# Fitting a nanobody to the loops of a DUF4916 protein

A surface that mixes acidic side chains, exposed nonpolar patches and open loop backbone poses an awkward chemical problem. A binder has to cover the greasy parts while replacing the hydrogen bonds that the polar parts make with water. Here that surface belongs to a DUF4916 domain-containing protein from Bradyrhizobium sp., and the binder is a 120-residue nanobody. All structures and outcomes below come from a prediction model, with no binding measured in the lab.

Target sequence: MVCIPHMVGTLLWLCDGCTNNRNKGLGLAVAHKKGWLPDKDWTAIQRLVPIPCVDLLLTRRLPGGGLDVGLILREAPLEGQRWCLVGGRVLLNESSREAIKRQIFETLGRGVRCILPRKPEPLLVAEYFSVKRPRSLFDPRQHAIALTFSVEVKGTMKAQGEALDFRWFDSQSLLPSASFGFGQKKVVQECIRRLLDLN

Starting nanobody: QVQLVESGGGLVQAGGSLRLSCAASGSTLSRISLGWYRQAPGKQREVVATSEKDGQAYYADSVKGRFTISRDNDKNTVDLQMNNLKPEDTADYYCRAFLAQKGKKPEIYWGQGTQVTVSS

Computed backbone of the complex, before any changes:
């Protein structure tokens, strides 16, 4: 009897191990493009597993020692337009450093230069749950585990992609919490606190 | 250039149902995230439900379980089925399109709105 492979990701593909051919075993994690999945597959994964992300508090130093933080205005799910960190998912086999650069390029364009160490380390890890939980951050699309970095940047920020606008904010005069998406004011405040402690 | 036209609003008794429709022109629905927003008198406009370009739907807690957003790519429409309506659902309802393209600034389009009144 011929065990019919479940032709391409069909429900029959999940029946048993009779489709354990070389391509399936070798292609277990192979996206033929670097880490990118078709929208249907991404939507399924987004609902089934925690998603590693990078989130970026963009910074600039001011004359006189002040610190600005850079945020984007974007559509936040179920919240409308809100100020948010630059960020998004890490792709398969993409390092944190590569994800940081890609997120900045995709959101703010080619004119931005990042000041990054060889092995950047996050200031904190923020978790966003797909259901509302007390004292927790919420993202109705996914359970996100966000490695959250400060990134000093220079050059020209050209809001694009998901970003409706980009703006620098005085780290000591942040907008009210209701202006932030995903509950991110608390994350931004904690990043600023940690960044200032390191200096 | 995307244009949006809402229809289906009206007066309905509490517990009743209405179906709102948003007809889009100037782009196909597969390229647009669409949402329904509402604004009650004296209140800020709030999101009710969204239908992302991949077809996934999200709902505000106040309408979850009662409202359903659906797409019809052939008719280029996005509908909001509103069941078990309550007086607090009374508002102007607006369709909103969000179009994000790589390397370009996103575009936002609004319809003119349709009034929903729920009497007790």
């Amino acid at each position: 009897m011929v065990c019919i492979p479940h032709m391409v990701g069909t429900l029959l593909w999940l029946c048993d191990g009779c489709t354990n051919n070389r391509n399936k075993g070798l292609g277990l994690a192979v996206a033929h493009k670097k880490g990118w999945l078709p929208d249907k597959d991404w939507t399924a994964i987004q609902r089934l597993v925690p998603i590693p992300c990078v989130d970026l508090l963009l910074t600039r130093r001011l004359p006189g020692g002040g610190l600005d933080v850079g945020l984007i205005l974007r559509e936040a799910p179920l919240e409308g337009q809100r100020w948010c960190l630059v960020g998004g998912r890490v792709l398969l086999n993409e390092s944190s450093r590569e994800a940081i650069k890609r997120q900045i390029f995709e959101t703010l364009g080619r004119g931005v230069r990042c000041i990054l160490p060889r092995k950047p380390e996050p200031l904190l890890v923020a978790e966003y749950f797909s259901v509302k939980r007390p004292r927790s951050l919420f993202d109705p699309r996914q359970h996100a585990i966000a490695l959250t970095f400060s990134v000093e940047v220079k050059g020209t920020m050209k809001a694009q992609g998901e970003a409706l606008d980009f703006r620098w904010f005085d780290s000591q005069s942040l907008l009210p919490s209701a202006s932030f998406g995903f509950g991110q004011k608390k994350v931004v405040q904690e990043c600023i606190r940690r960044l200032l402690d390191l200096n | 250039q995307v244009q949006l036209v809402e229809s289906g609003g009206g007066l309905v008794q509490a517990g009743g149902s209405l179906r709102l429709s948003c007809a889009a022109s100037g782009s196909t629905l597969s390229r647009i995230s669409l949402g329904w927003y509402r604004q009650a008198p004296g209140k800020q406009r709030e999101v009710v439900a969204t239908s992302e370009k991949d077809g996934q739907a999200y709902y505000a807690d106040s309408v979850k379980g009662r409202f359903t957003i659906s797409r019809d790519n052939d008719k280029n429409t996005v509908d909001l089925q509103m069941n078990n309506l309550k007086p607090e659902d009374t508002a102007d309802y607006y369709c909103r399109a969000f179009l994000a393209q790589k390397g370009k600034k996103p575009e936002i389009y609004w319809g003119q709105g349709t009034q929903v009144t729920v009497s007790s």

Numbering runs sequentially along each chain, without an antibody numbering scheme. At the start, the nanobody's CDR2 reaches target T43, L78, P140 and R141, while CDR3 meets target E75 and the stretch from Q160 to L164. Each round alters the template, meaning the best design so far, and is compared with it. Residues belong to the nanobody unless labelled as the target's.

## Round 1: K102R

K102R ranks lower. K102, in CDR3, has no consistent partner on the target, and with arginine the model cannot place the nanobody reliably. The contacts don't explain why so conservative a substitution matters, and lysine stays.

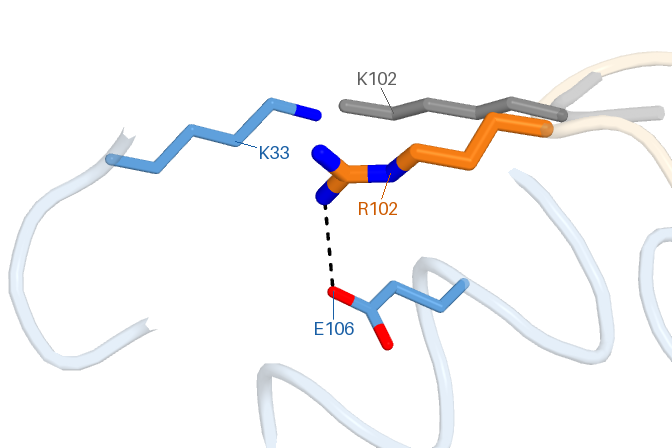
K102R with target K33 and E106, showing the old side chain in gray, the new one in orange and target residues in blue. Dashes in these pictures mark polar contacts in a single prediction; the description keeps to bonds found in a majority of the models.

## Round 2: K104I

Predicted binding is weaker with K104I, which is dropped. K104 makes a backbone hydrogen bond with target G161, whereas the variant has no dependable binding position. Isoleucine could form the same bond in principle, but its branching near the backbone may disfavor the CDR3 shape required.

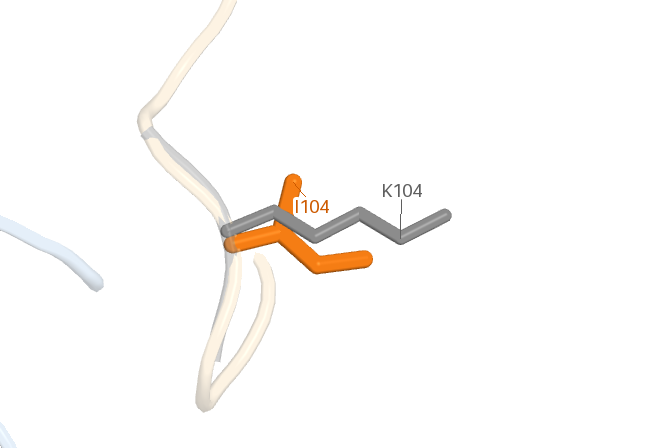
The K104I substitution, with no target residue near enough to draw.

## Round 3: Y59E/I108V

Y59E/I108V ranks higher and becomes the template. In CDR2, position 59 only grazes target L78 with either side chain. In CDR3, the shorter valine trades isoleucine's packing against target L164 for a light touch on target Q81 and L164. Framework D61 settles against target K132, while K105 stops packing against target L164. These shifts don't clearly explain the gain or divide the credit.

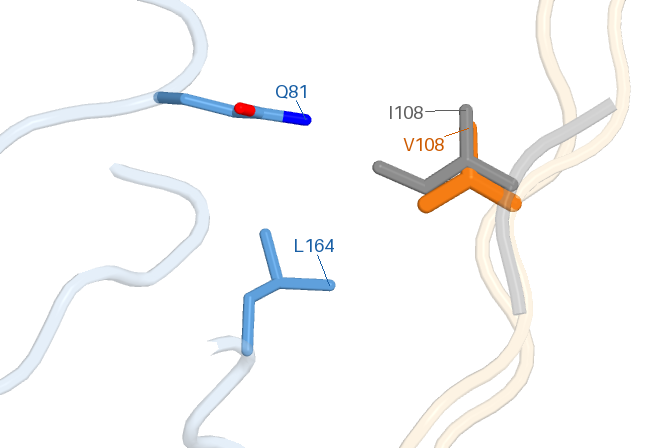
I108V beside target Q81 and L164.

## Round 4: P106A

With P106A, the nanobody is predicted to bind more tightly. The CDR3 proline lay across target Q160, G161, A163 and L164. Alanine rests against target E162 and L164 and forms a backbone hydrogen bond with target A163. Proline has no amide hydrogen to donate, so restoring one plausibly helps the two backbones pair. A100, K105 and V108 also gain packing along this stretch, and the substitution is kept.

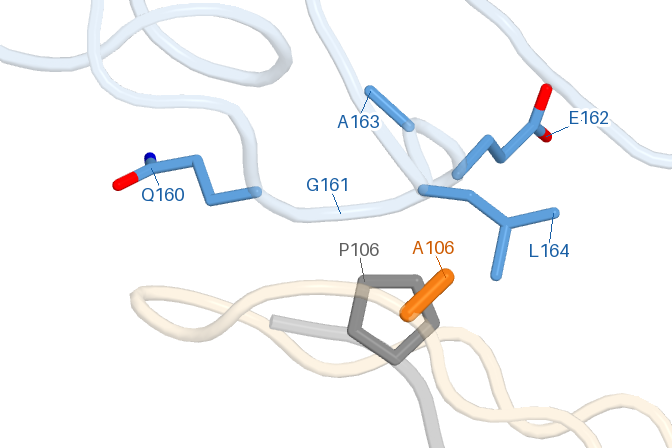
P106A alongside target Q160, G161, E162, A163 and L164.

## Round 5: E59Y

Restoring tyrosine with E59Y gives a poorer predicted binder. Both residues merely brush target L78, although A100 loses its contact with target E162. Glutamate is favored and stays, for reasons its direct contacts don't reveal.

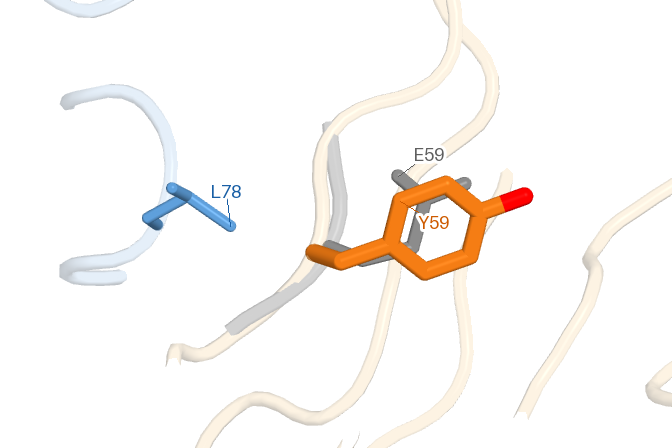
E59Y near target L78.

## Round 6: E59Y/A106P

E59Y/A106P ranks far lower and is discarded. Position 59 again only skims target L78. Proline returns to its old contacts, and the backbone bond to target A163 disappears, along with Q101's to target G161. A100 and K105 also lose packing. The drop exceeds that for E59Y alone, supporting the idea that proline disrupts the backbone pairing.

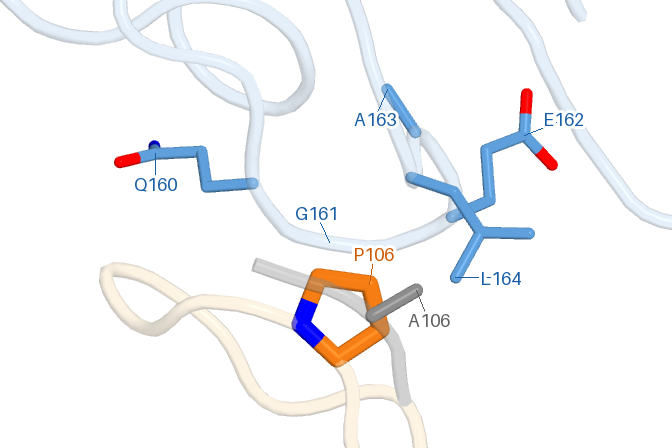
A106P with the target stretch from Q160 to L164.

## Round 7: Y58I

Y58I makes a better predicted binder and is carried forward. This CDR2 position sits against target L78, P140 and R141 both before and after. Nearby, D54 gains hydrogen bonds with target W42 and T43, while Q56 leaves target T43. A compact aliphatic side chain may cover the same patch while letting CDR2 sit closer to the target's helix.

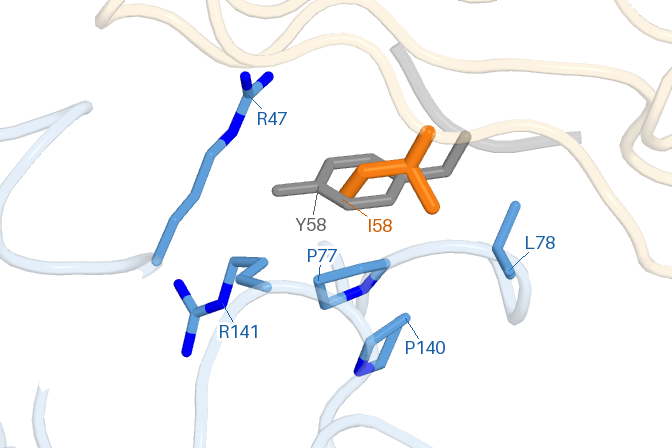
Y58I among target R47, P77, L78, P140 and R141.

## Round 8: T50F

The ranking hardly moves with T50F, so the template keeps threonine. T50, in CDR2, only just reaches target L78, whereas phenylalanine lies against target E75 and P77. E52 gains a salt bridge with target R141, but D54 loses packing against target W42. The gains may be offset by that loss or by the cost of covering a carboxylate with a nonpolar ring.

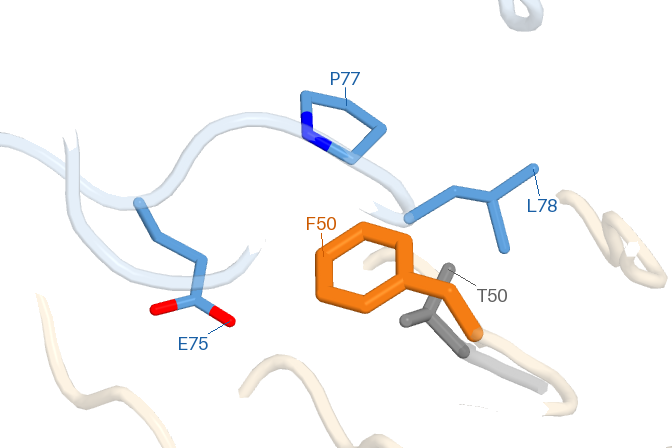
T50F beside target E75, P77 and L78.

## Round 9: A100G

Predicted binding is much weaker with A100G. Alanine's methyl group in CDR3 rests on target E162, while glycine scarcely meets target G161, and A106 loses target E162 too. Removing the methyl probably both opens a gap and loosens the loop. Alanine stays.

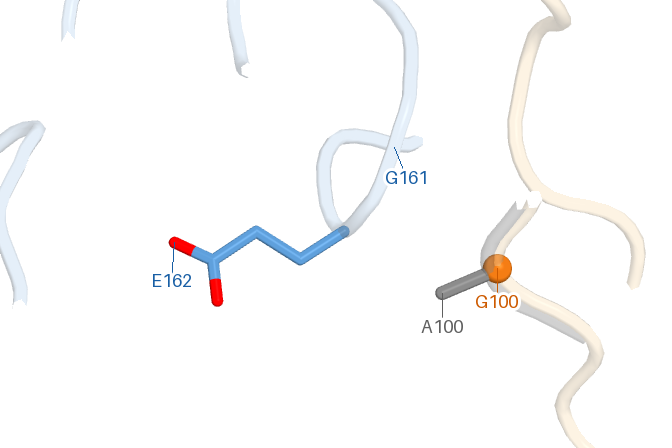
A100G next to target G161 and E162.

## Round 10: I58V

I58V ranks lower and is set aside. Valine keeps isoleucine's contacts with target L78 and P140 but loses target R141. One carbon smaller, it seems too short to span the patch.

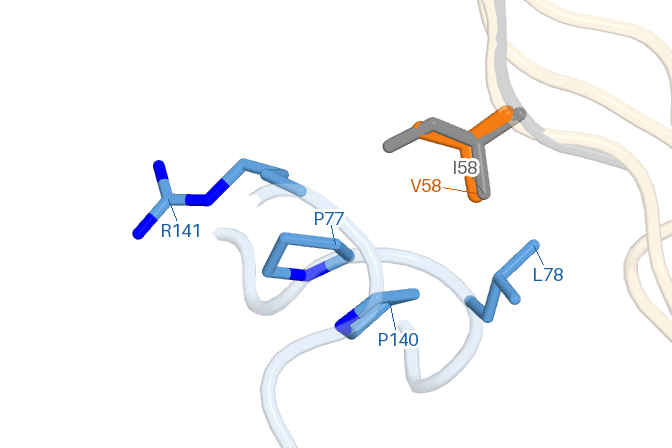
I58V with target P77, L78, P140 and R141.

## Round 11: I58L

Predicted binding is stronger with I58L, which joins the template. Leucine touches target L78, P140 and R141, just as isoleucine does. The two are the same size, so branching farther from the backbone may give a better fit, though the contacts don't show it.

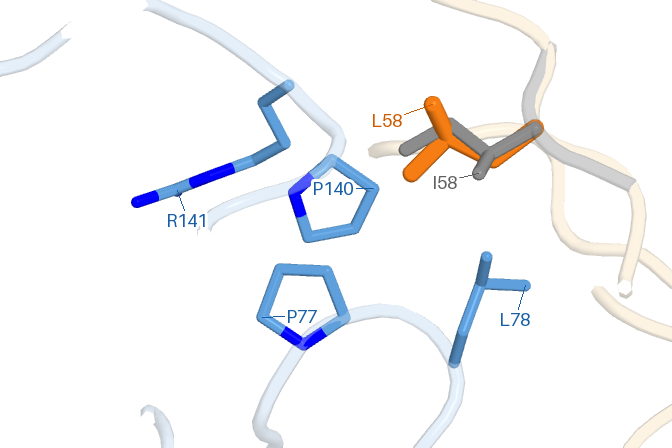
I58L against target P77, L78, P140 and R141.

## Round 12: K53F/F98I

K53F/F98I is predicted to bind more tightly and is adopted. In CDR2, a lysine at the fringe of target D39 and E162 becomes a ring lying against target E162. In CDR3, isoleucine keeps phenylalanine's contact with target E75 but gives up target E162 and L164.

Around them, R96 now packs against target E75 and A57 gains a backbone hydrogen bond to target R47, while bonds from R96 to target Q81 and from K104 to target G161 are lost. Shifting bulk between the loops may improve the fit, but neither substitution is tested alone.

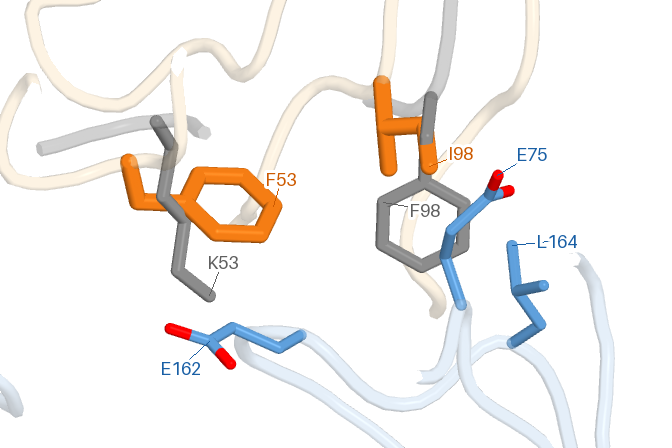
F98I and K53F with target E75, E162 and L164.

## Round 13: R96G

R96G is a far poorer predicted binder and is rejected. R96, at the base of CDR3, lies against target E75 and forms a salt bridge with it. With glycine, the model finds no convincing way to dock the nanobody. That suggests the charge pair is an anchor, though added flexibility could also contribute.

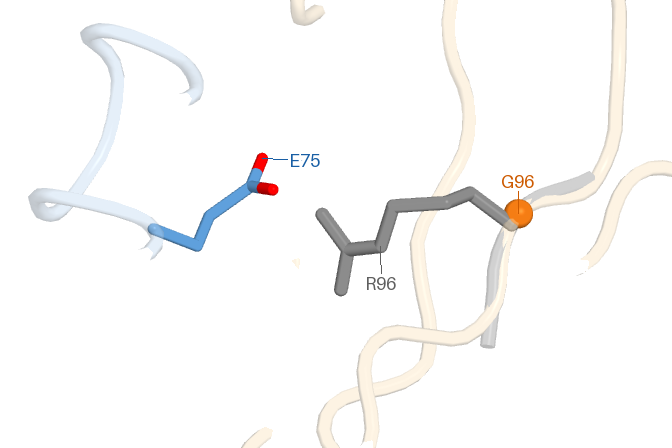
R96G near target E75, with the variant laid onto the earlier design's pose.

## Round 14: A100R/V108N

A100R/V108N ranks much lower, leaving the template unchanged. Arginine keeps alanine's contacts with target G161 and E162 and adds a salt bridge to the latter, but it also approaches positively charged target R74. Polar asparagine loses valine's packing against target L164, and F53, A57 and R96 each lose contact with the target to some degree. Repulsion, crowding or poorer nonpolar cover could each be responsible.

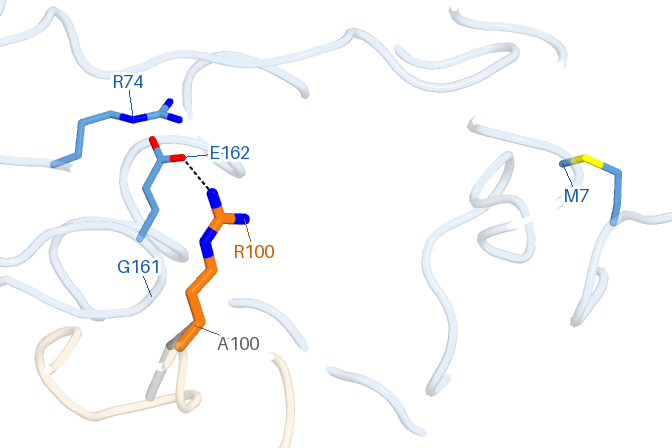
A100R among target M7, R74, G161 and E162.

## Round 15: Q101N/K104S

Predicted binding is about the same with Q101N/K104S, and the pair is not kept. Position 101 retains its backbone hydrogen bond with target G161, while position 104 stays at the edge of target A159, Q160 and G161. Neither CDR3 side chain appears to do much directly, so small polar replacements may cost little.

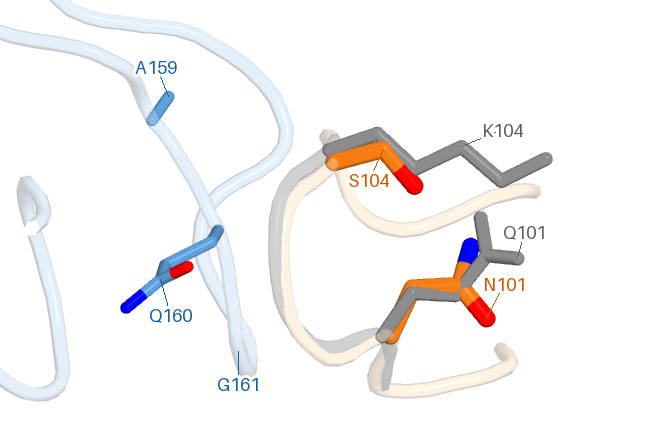
Q101N and K104S beside target A159, Q160 and G161.

## Round 16: A57E

A57E ranks level with the template, which keeps alanine. This CDR2 position bonds to target R47 through its backbone in both designs. The added carboxylate finds no salt bridge, which may be why it brings no benefit.

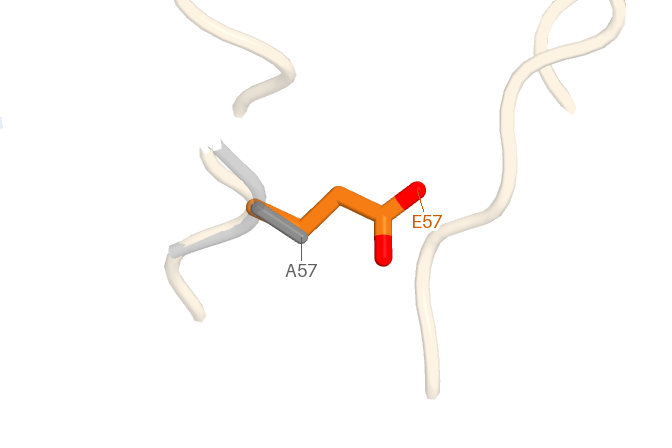
The A57E substitution, with no target residue close enough to show.

## Round 17: R31S/L58G

The R31S/L58G variant is predicted to bind more weakly and is dropped. In CDR1, serine gives up arginine's salt bridge with target D39 and only grazes target M7. Glycine loses leucine's hold on target P140 and R141, leaving a faint contact with target L78. E52 gains packing against target P77, but D54 and A57 lose contacts. Either substitution could account for the decline.

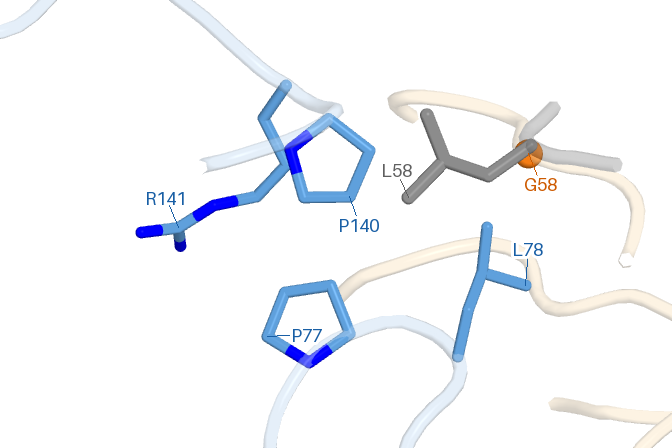
L58G with target P77, L78, P140 and R141.

## Round 18: A57S

A57S leaves predicted binding essentially unchanged and is not adopted. Serine has no stable target contact, so alanine's backbone bond to target R47 seems dispensable.

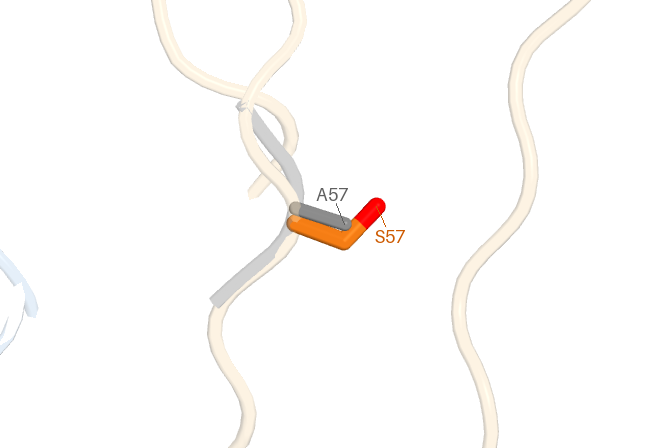
The A57S substitution, with no target residue within drawing range.

## The resulting design

The best design is the one from round 12, carrying K53F/Y58L/Y59E/F98I/P106A/I108V. It ranks far higher than the starting nanobody, and its interface is predicted with confidence.

Final nanobody: QVQLVESGGGLVQAGGSLRLSCAASGSTLSRISLGWYRQAPGKQREVVATSEFDGQALEADSVKGRFTISRDNDKNTVDLQMNNLKPEDTADYYCRAILAQKGKKAEVYWGQGTQVTVSS

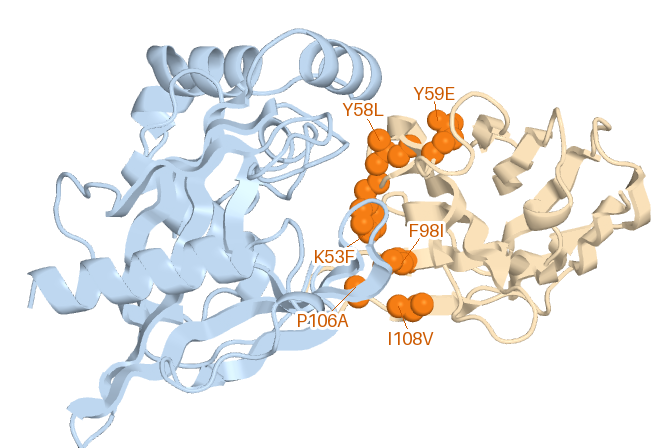
The whole final complex, with the target in pale blue, the nanobody in pale orange and side chains that differ from the start as orange spheres.

## What this target wants

The predictions favor a CDR3 that pairs backbone to backbone with the target stretch from A159 to A163, with alanine at 100 and 106, and arginine at 96 to meet target E75. In CDR2, they favor a medium aliphatic side chain at 58 across target L78, P140 and R141, leucine being the best tried. Glutamate beats tyrosine at 59, and F53 with I98 is favored as a pair.

The modelled interface also uses V108 against target L164 and salt bridges from R31, D61 and K105 to target D39, K132 and D165, respectively, though their individual worth is untested. Position 57 tolerates alanine, serine or glutamate.

The predictions argue against proline at 106, glycine at 96 or 100, a side chain smaller than leucine at 58, arginine at 102, isoleucine at 104 and the A100R/V108N pair. Extra contacts alone, even a new salt bridge, do not ensure stronger predicted binding here.